Nanobody variants against a clostridial restriction endonuclease

The target is a restriction endonuclease from Clostridia, possibly a single domain of it: MEEIRRVERAICALRTGPGQTEMQLHAQVARALAEAGLEAEHEANLGGGRRIDFLCGGVGVEVKRGKPVRGALLRQLARYAQSDAIRGIVLVVERSAHLPATVGGKPVRVVSLNRQWGISLP

The starting nanobody, numbered sequentially along its chain, is: QVQLQESGGGLVQAGGSLRLSCAGSGRTSSIFSMAWFRQAPGKEREFVSSIVWSSGTTVYRDSVKGRFTIARDNAANAVYLQMNSLKPEDTAVYYCAALLNREPGYYWGQGTQVTVSS

Computed backbone of the complex, before any changes:
Amino acid sequence: MEEIRRVERAICALRTGPGQTEMQLHAQVARALAEAGLEAEHEANLGGGRRIDFLCGGVGVEVKRGKPVRGALLRQLARYAQSDAIRGIVLVVERSAHLPATVGGKPVRVVSLNRQWGISLP
Amino acid sequence: QVQLQESGGGLVQAGGSLRLSCAGSGRTSSIFSMAWFRQAPGKEREFVSSIVWSSGTTVYRDSVKGRFTIARDNAANAVYLQMNSLKPEDTAVYYCAALLNREPGYYWGQGTQVTVSS
């Protein structure tokens, strides 16, 4: 629980603008984790052909641009949660997303980057 | 397994320019991004700029946008930071860092001092 909150807080500290490419978002997340003193592995292999954008201790971080289809997103997170390397997941999105508090019995937290722009977006 | 060597630091007057270089050696084939961080005395290390190795995508700290430019040379396994319109608050030790795919953590250089006099 504490480790997922540390990762969430680090990513919440980001100040990003709109219109970021996926690679820019990955670079921003890597920056945030490094500035918080957290070691992370980019494109971490979870086995079984599963690769998550970042693995930071037992915390998986997945970055999604745009508005993913909720059902497909939940299935993807459930596949990550099957890995013994994952104790929790932080989902980073440009816009809001609503997910259950757990997926596959493991905690899930959502960081919405657009909340930090200081303006309301549709 | 990756070694980074910075160069190009020094003393410069406010408004001046410097170009930092960072050369990578060792297992460089998996680099995701190269970055510059800096640390002033008594302050925490802070991000300056990064570049995604494969795409050339750049990220800048807001306070350096428009003044600093990061560039890569994939053939030389090198990254550069062109610093223009330098201010006394840019004074710091500048560190080169590399984040590799499928390896935890950053590899860090030893740092190069940049001093901007008013």
């Amino acid at each position: 629980m504490e480790e997922i909150r540390r990762v969430e807080r680090a990513i919440c500290a980001l100040r990003t603008g709109p219109g970021q490419t996926e690679m820019q978002l990955h670079a921003q997340v890597a920056r945030a984790l490094a500035e918080a003193g957290l070691e992370a592995e980019h494109e971490a292999n979870l086995g079984g052909g599963r690769r998550i954008d970042f693995l930071c201790g037992g915390v998986g971080v997945e970055v999604k641009r745009g508005k993913p289809v909720r059902g497909a997103l939940l299935r993807q997170l459930a596949r990550y949660a099957q890995s013994d390397a994952i104790r929790g997941i932080v989902l980073v999105v440009e816009r809001s997303a609503h997910l259950p508090a757990t997926v596959g019995g493991k905690p899930v937290r959502v960081v919405s980057l657009n909340r930090q722009w200081g303006i309301s977006l549709p | 397994q990756v070694q980074l060597q910075e160069s190009g630091g020094g003393l410069v007057q406010a408004g001046g320019s410097l170009r930092l270089s960072c050369a990578g050696s060792g297992r460089t084939s998996s680099i995701f991004s190269m970055a510059w961080f800096r640390q002033a005395p008594g302050k925490e290390r802070e991000f300056v700029s990064s570049i995604v190795w494969s795409s050339g995508t750049t990220v800048y700290r807001d306070s350096v946008k428009g003044r600093f430019t990061i560039a890569r040379d994939n053939a030389a396994n090198a990254v550069y930071l062109q610093m223009n319109s330098l201010k006394p608050e840019d004074t710091a030790v500048y560190y080169c860092a590399a984040l590799l795919n499928r390896e935890p953590g950053y590899y860090w250089g030893q740092g190069t001092q940049v001093t901007v006099s008013s």

All structures and binding effects described here are computed predictions, not measurements.

1. S55P, in the binder's CDR2, is predicted to diminish binding. Serine and proline both only graze target M23, so the contacts do not explain the loss, although proline may constrain the loop unfavorably. The starting design remains the template, the best design so far on which each variant is built.

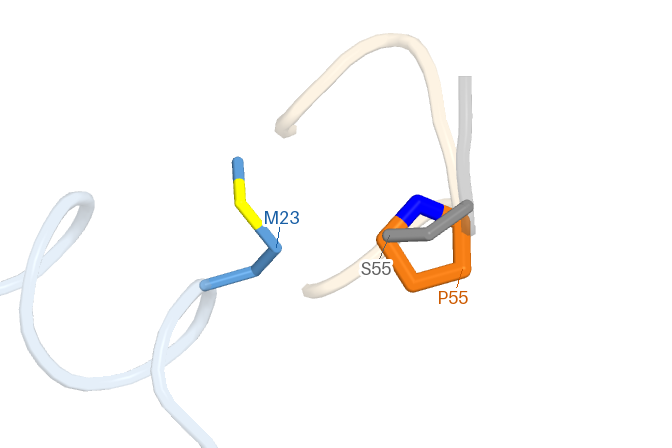
S55P beside target M23, with the old side chain in gray, the new one in orange and target residues in blue. Dashes in these pictures mark polar contacts in a single prediction; the text follows the consensus of the predictions, so the two can differ.

2. S50N, also in CDR2, leaves the ranking essentially unchanged. Serine lies at the edge of contact with target A27, whereas asparagine hydrogen-bonds to that residue's backbone. The new bond may only repay the cost of taking an amide out of water. The template keeps S50.

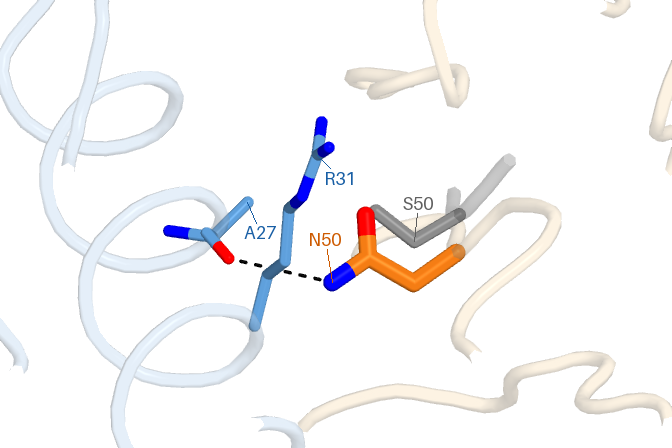
S50N with target A27 and R31.

3. G105K, in CDR3, ranks lower. Glycine forms a backbone-to-backbone hydrogen bond with target A40; lysine loses it and merely brushes target E39. New contacts elsewhere, including a salt bridge from binder R61 to target E35, do not compensate. The backbone pairing probably depends on glycine's small size or flexibility, and G105 stays.

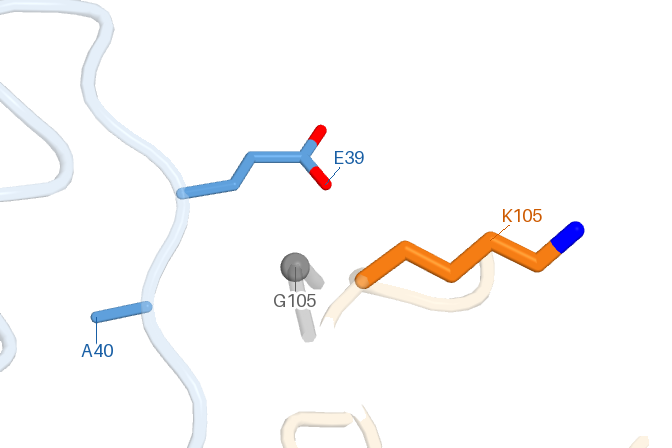
G105K with target E39 and A40.

4. L99M, in CDR3, gives a predicted gain. Leucine makes only marginal contact with target A30, A40 and H42, while methionine rests against A30 in the target's helix and F54 in a strand. The longer, unbranched side chain appears to reach this nonpolar surface more easily. This variant becomes the template.

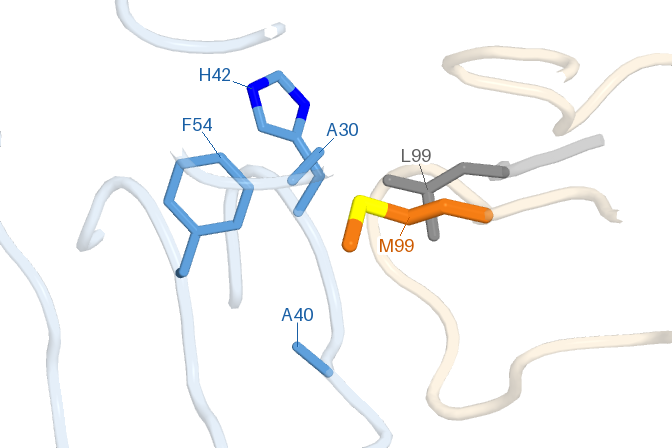
L99M with target A30, A40, H42 and F54.

5. Y106L, in CDR3, is strongly disfavored by the calculation. In the template, tyrosine hydrogen-bonds to the backbone of target A30 and lies against target A34, E39 and A40, spanning the helix and a neighboring loop. With leucine, no reliable binding arrangement emerges. A shorter side chain lacking both ring and hydroxyl presumably cannot bridge these surfaces, and Y106 is retained.

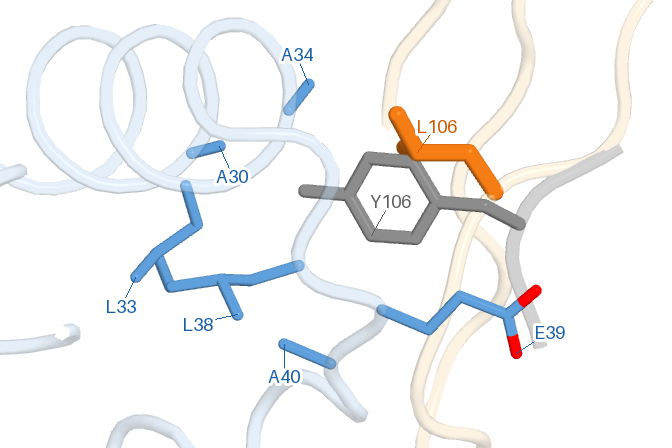
Y106L, overlaid on the template's pose, with target A30, A34, E39 and A40.

6. E103K, in CDR3, ranks about level with the template. Both residues hydrogen-bond to target E41 through the backbone, and a separate contact between binder T57 and target M23 lapses. The indifference to charge reversal suggests that this side chain contributes little, even beside an acidic target residue. The edit is not carried forward.

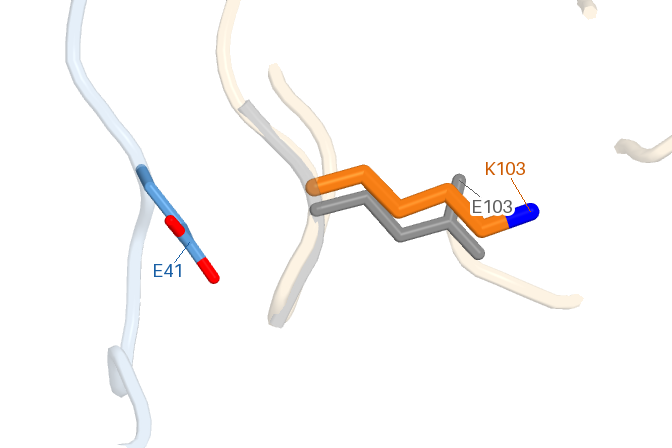
E103K with target E41.

7. T57H, in CDR2, is predicted to bind more weakly. Threonine contacts target M23 and Q24, but histidine keeps only Q24. In CDR3, binder Y106 exchanges its hydrogen bond to target A30 for one to E39, and binder M99 gains contact with target A40. The ring may be too bulky for this part of the helix and shift the fit. The template is unchanged.

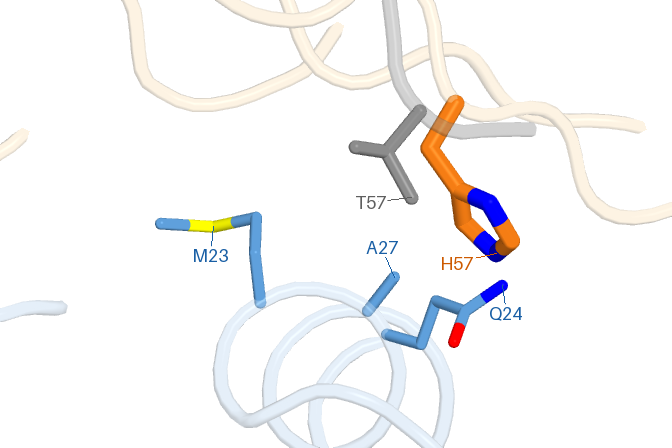
T57H with target M23, Q24 and A27.

8. F32K, in CDR1, produces a large predicted loss. Phenylalanine sits against target M23, H26 and H42, where the helix meets the loop bound by CDR3. The lysine variant cannot be placed on the target with confidence. A flexible, charged side chain is probably a poor substitute for a flat hydrophobic ring among methionine and histidines, so F32 stays.

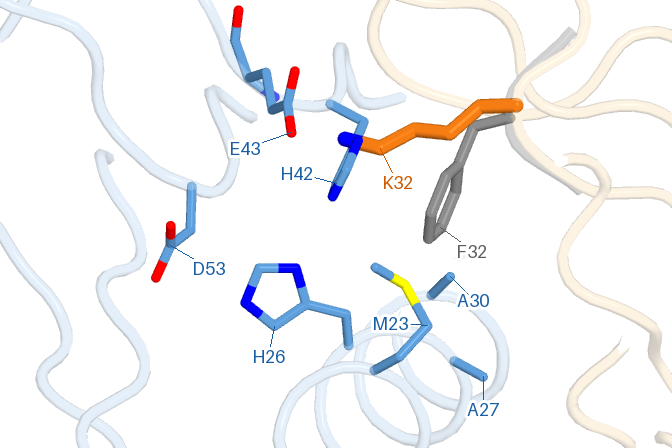
F32K, overlaid on the template's pose, with target M23, H26 and H42.

9. L100D+R102K+P104A, all in CDR3, ranks far lower. In the template, binder L100 and R102 pair their backbones with that of target H42, and binder P104 leans on target E41. R102 also forms a salt bridge with target E43, while lying near the like-charged target R51. The variant has no dependable docked structure. A changed loop shape could disrupt the backbone pairing, but no single edit can be blamed, and none is kept.

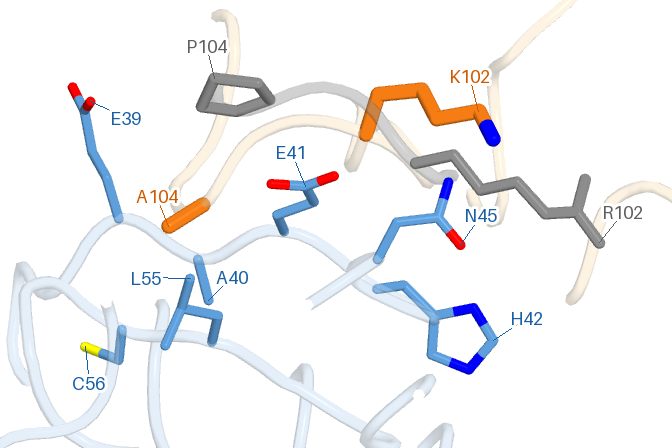
R102K and P104A, overlaid on the template's pose, with target E39, A40, E41 and H42.

10. F32L, in CDR1, is predicted to diminish binding sharply. The ring that contacts target M23, H26 and H42 gives way to a smaller aliphatic group, and the modelled placement becomes uncertain. Taken with F32K, this suggests that hydrophobicity alone is insufficient and that the site needs the ring's size or flat shape. The template retains phenylalanine.

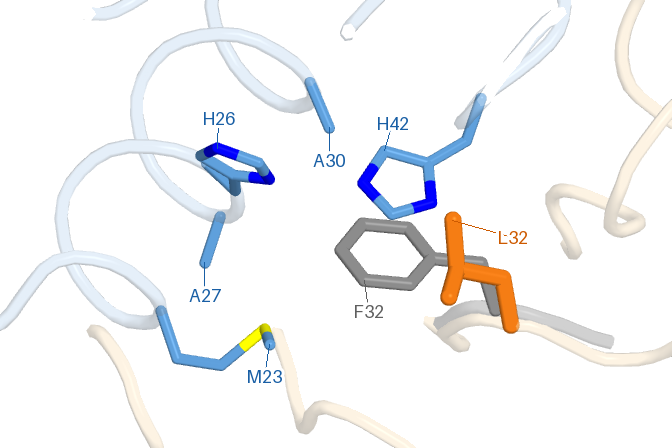
F32L, overlaid on the template's pose, with target M23, H26, A27, A30 and H42.

11. N101Y, in CDR3, is heavily disfavored by the calculation. Asparagine hydrogen-bonds to target H42, whereas the tyrosine variant yields no trustworthy model of the complex. Tyrosine can also form hydrogen bonds, but its hydroxyl lies much farther from the backbone, and its ring may not fit where the compact amide does. N101 remains.

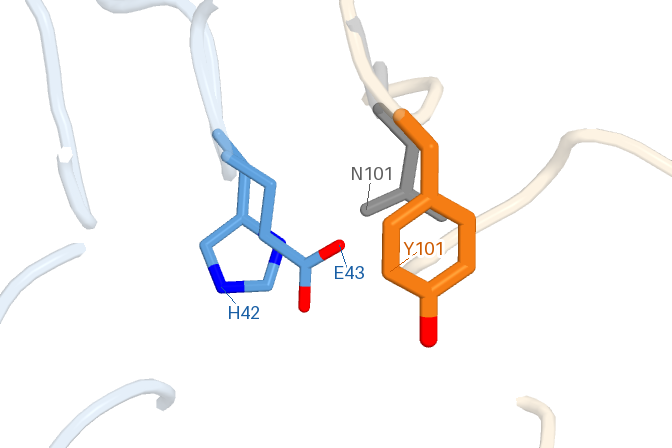
N101Y with target H42 and E43.

12. V52I, in CDR2, has no appreciable predicted effect. Isoleucine preserves valine's contact with target M23 and extends to target A27, which binder V59 now also contacts. The helix surface seems to accommodate the extra carbon without rewarding it, and the template keeps valine.

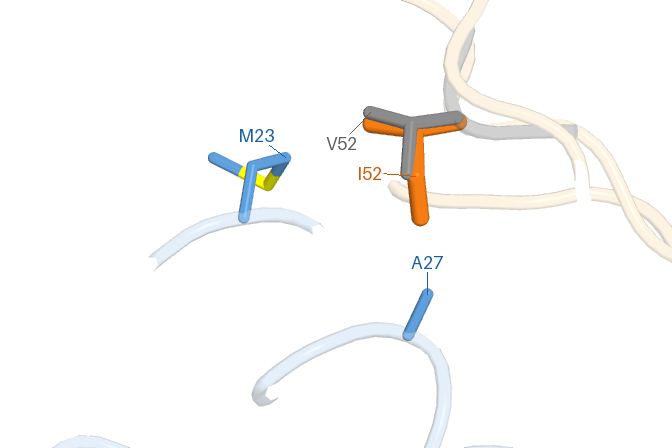
V52I with target M23 and A27.

13. T57M, in CDR2, results in a predicted loss. Methionine maintains threonine's contacts with target M23 and Q24, and binder Y60 gains a backbone hydrogen bond to target R31, so the contacts do not account for the result. Because histidine also ranks lower here, the position may suit small side chains. The edit is discarded.

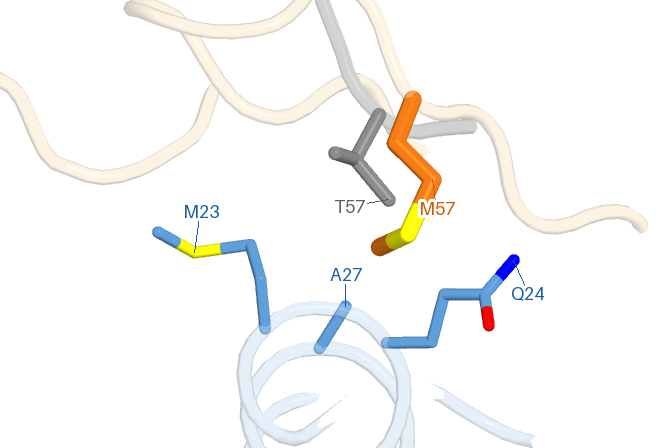
T57M with target M23, Q24 and A27.

14. S55D+T57A+E103L, spanning CDR2 and CDR3, is predicted to bind more tightly. Binder D55 makes fuller contact with target M23 than serine does. Binder A57 keeps target Q24 but releases M23, and its neighbor T58 gains a backbone hydrogen bond to Q24. Binder L103 loses the backbone bond to target E41 and only skims A40 and E41, while binder P104 gains contact with target E39.

Elsewhere, binder F32 parts from target M23, binder M99 from target F54, and binder Y106 loses its hydrogen bond to target A30. A smaller residue at 57 might let CDR2 settle closer to the helix, but the edits are not tested separately, so the gain belongs to the set. All three enter the template.

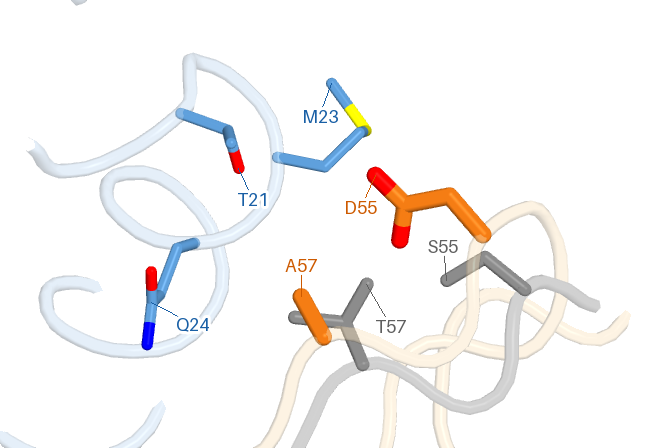
S55D and T57A with target T21, M23 and Q24.

15. S33I, in CDR1, is predicted to boost binding. Serine has no consistent target contact, and isoleucine lightly touches target A27 and A30. Binder F32 now reaches target F54 and binder R102 lies against target E43, although binder M99 loses target A30. Since isoleucine's own contacts are slight, it may help by filling space near the alanines and positioning its neighbors. The template now includes I33.

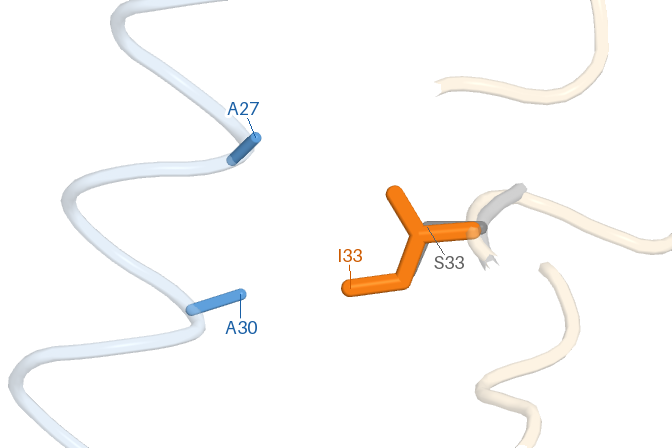
S33I with target A27 and A30.

16. G105W, in CDR3, ranks much lower. As with lysine, the backbone hydrogen bond to target A40 disappears, and tryptophan makes only glancing contact with target E39 and A40. Binder P104 also loses target E39 and E41, and binder N101 loses target E43. A new backbone hydrogen bond from framework F47 to target E35 does not offset this. Bulk at 105 appears to push CDR3 off the target loop, and glycine is retained.

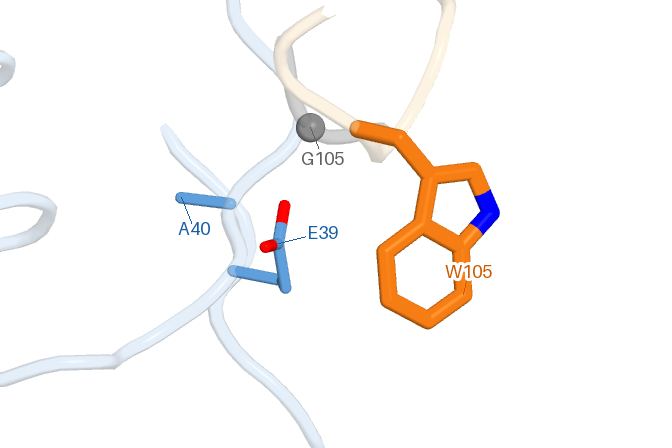
G105W with target E39 and A40.

17. R102G, in CDR3, is favored by the calculation. Glycine preserves the backbone pairing with target H42. It gives up arginine's contact and salt bridge with target E43, but also removes a positive charge close to target R51, and binder M99 regains target A30. Relief of repulsion, or added backbone freedom, may outweigh the lost salt bridge. The edit is carried forward.

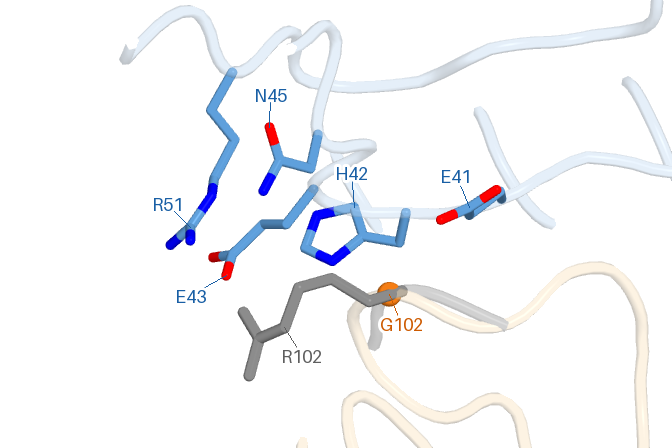
R102G with target E41, H42, E43, N45 and R51.

The best design overall is S33I+S55D+T57A+L99M+R102G+E103L. It ranks far higher than the starting nanobody, and its interface is predicted with confidence. Its sequence is: QVQLQESGGGLVQAGGSLRLSCAGSGRTSSIFIMAWFRQAPGKEREFVSSIVWSDGATVYRDSVKGRFTIARDNAANAVYLQMNSLKPEDTAVYYCAAMLNGLPGYYWGQGTQVTVSS

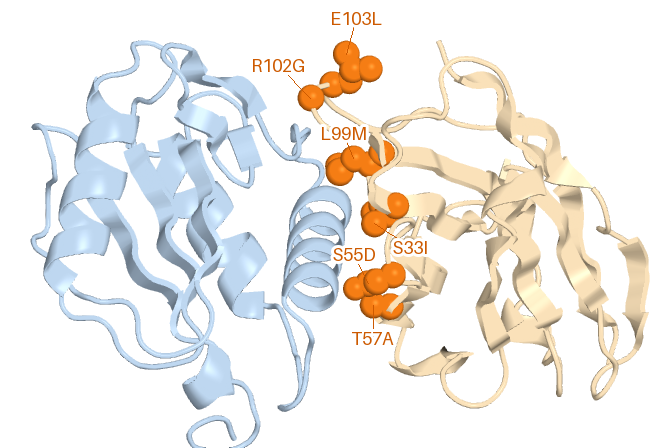
The final complex, with the target in pale blue, the binder in pale orange and side chains that differ from the start as orange spheres.

The predictions favor a binder that covers the target's helical surface from M23 to E35 and pairs with its E39 to E43 loop. Where these meet, they favor the aromatic ring of binder F32 against target M23, H26, H42 and F54. Nonpolar side chains suit the helix alanines, with methionine at binder 99 and isoleucine at 33 each preferred to the original residue. Binder F37, F47 and V59, never varied, also cover the helix, while the backbones of binder T58 and Y60 bond to target Q24 and R31. A small residue seems best at binder 57; alanine is supported only in combination with D55 and L103.

Along the target loop, the calculation favors backbone hydrogen bonds and compact residues: glycine at binder 102 and 105, pairing with target H42 and A40, and asparagine at 101, bonding to H42. Tyrosine at binder 106 is strongly preferred to leucine, although it is not among the final design's main contacts. The predictions argue against replacing the rings at 32 and 106, adding bulk at 57, 101 or 105, placing proline at 55 and, more tentatively, putting positive charge near target R51. An added hydrogen bond or nonpolar contact, as at binder 50 and 52, does not by itself ensure a predicted gain.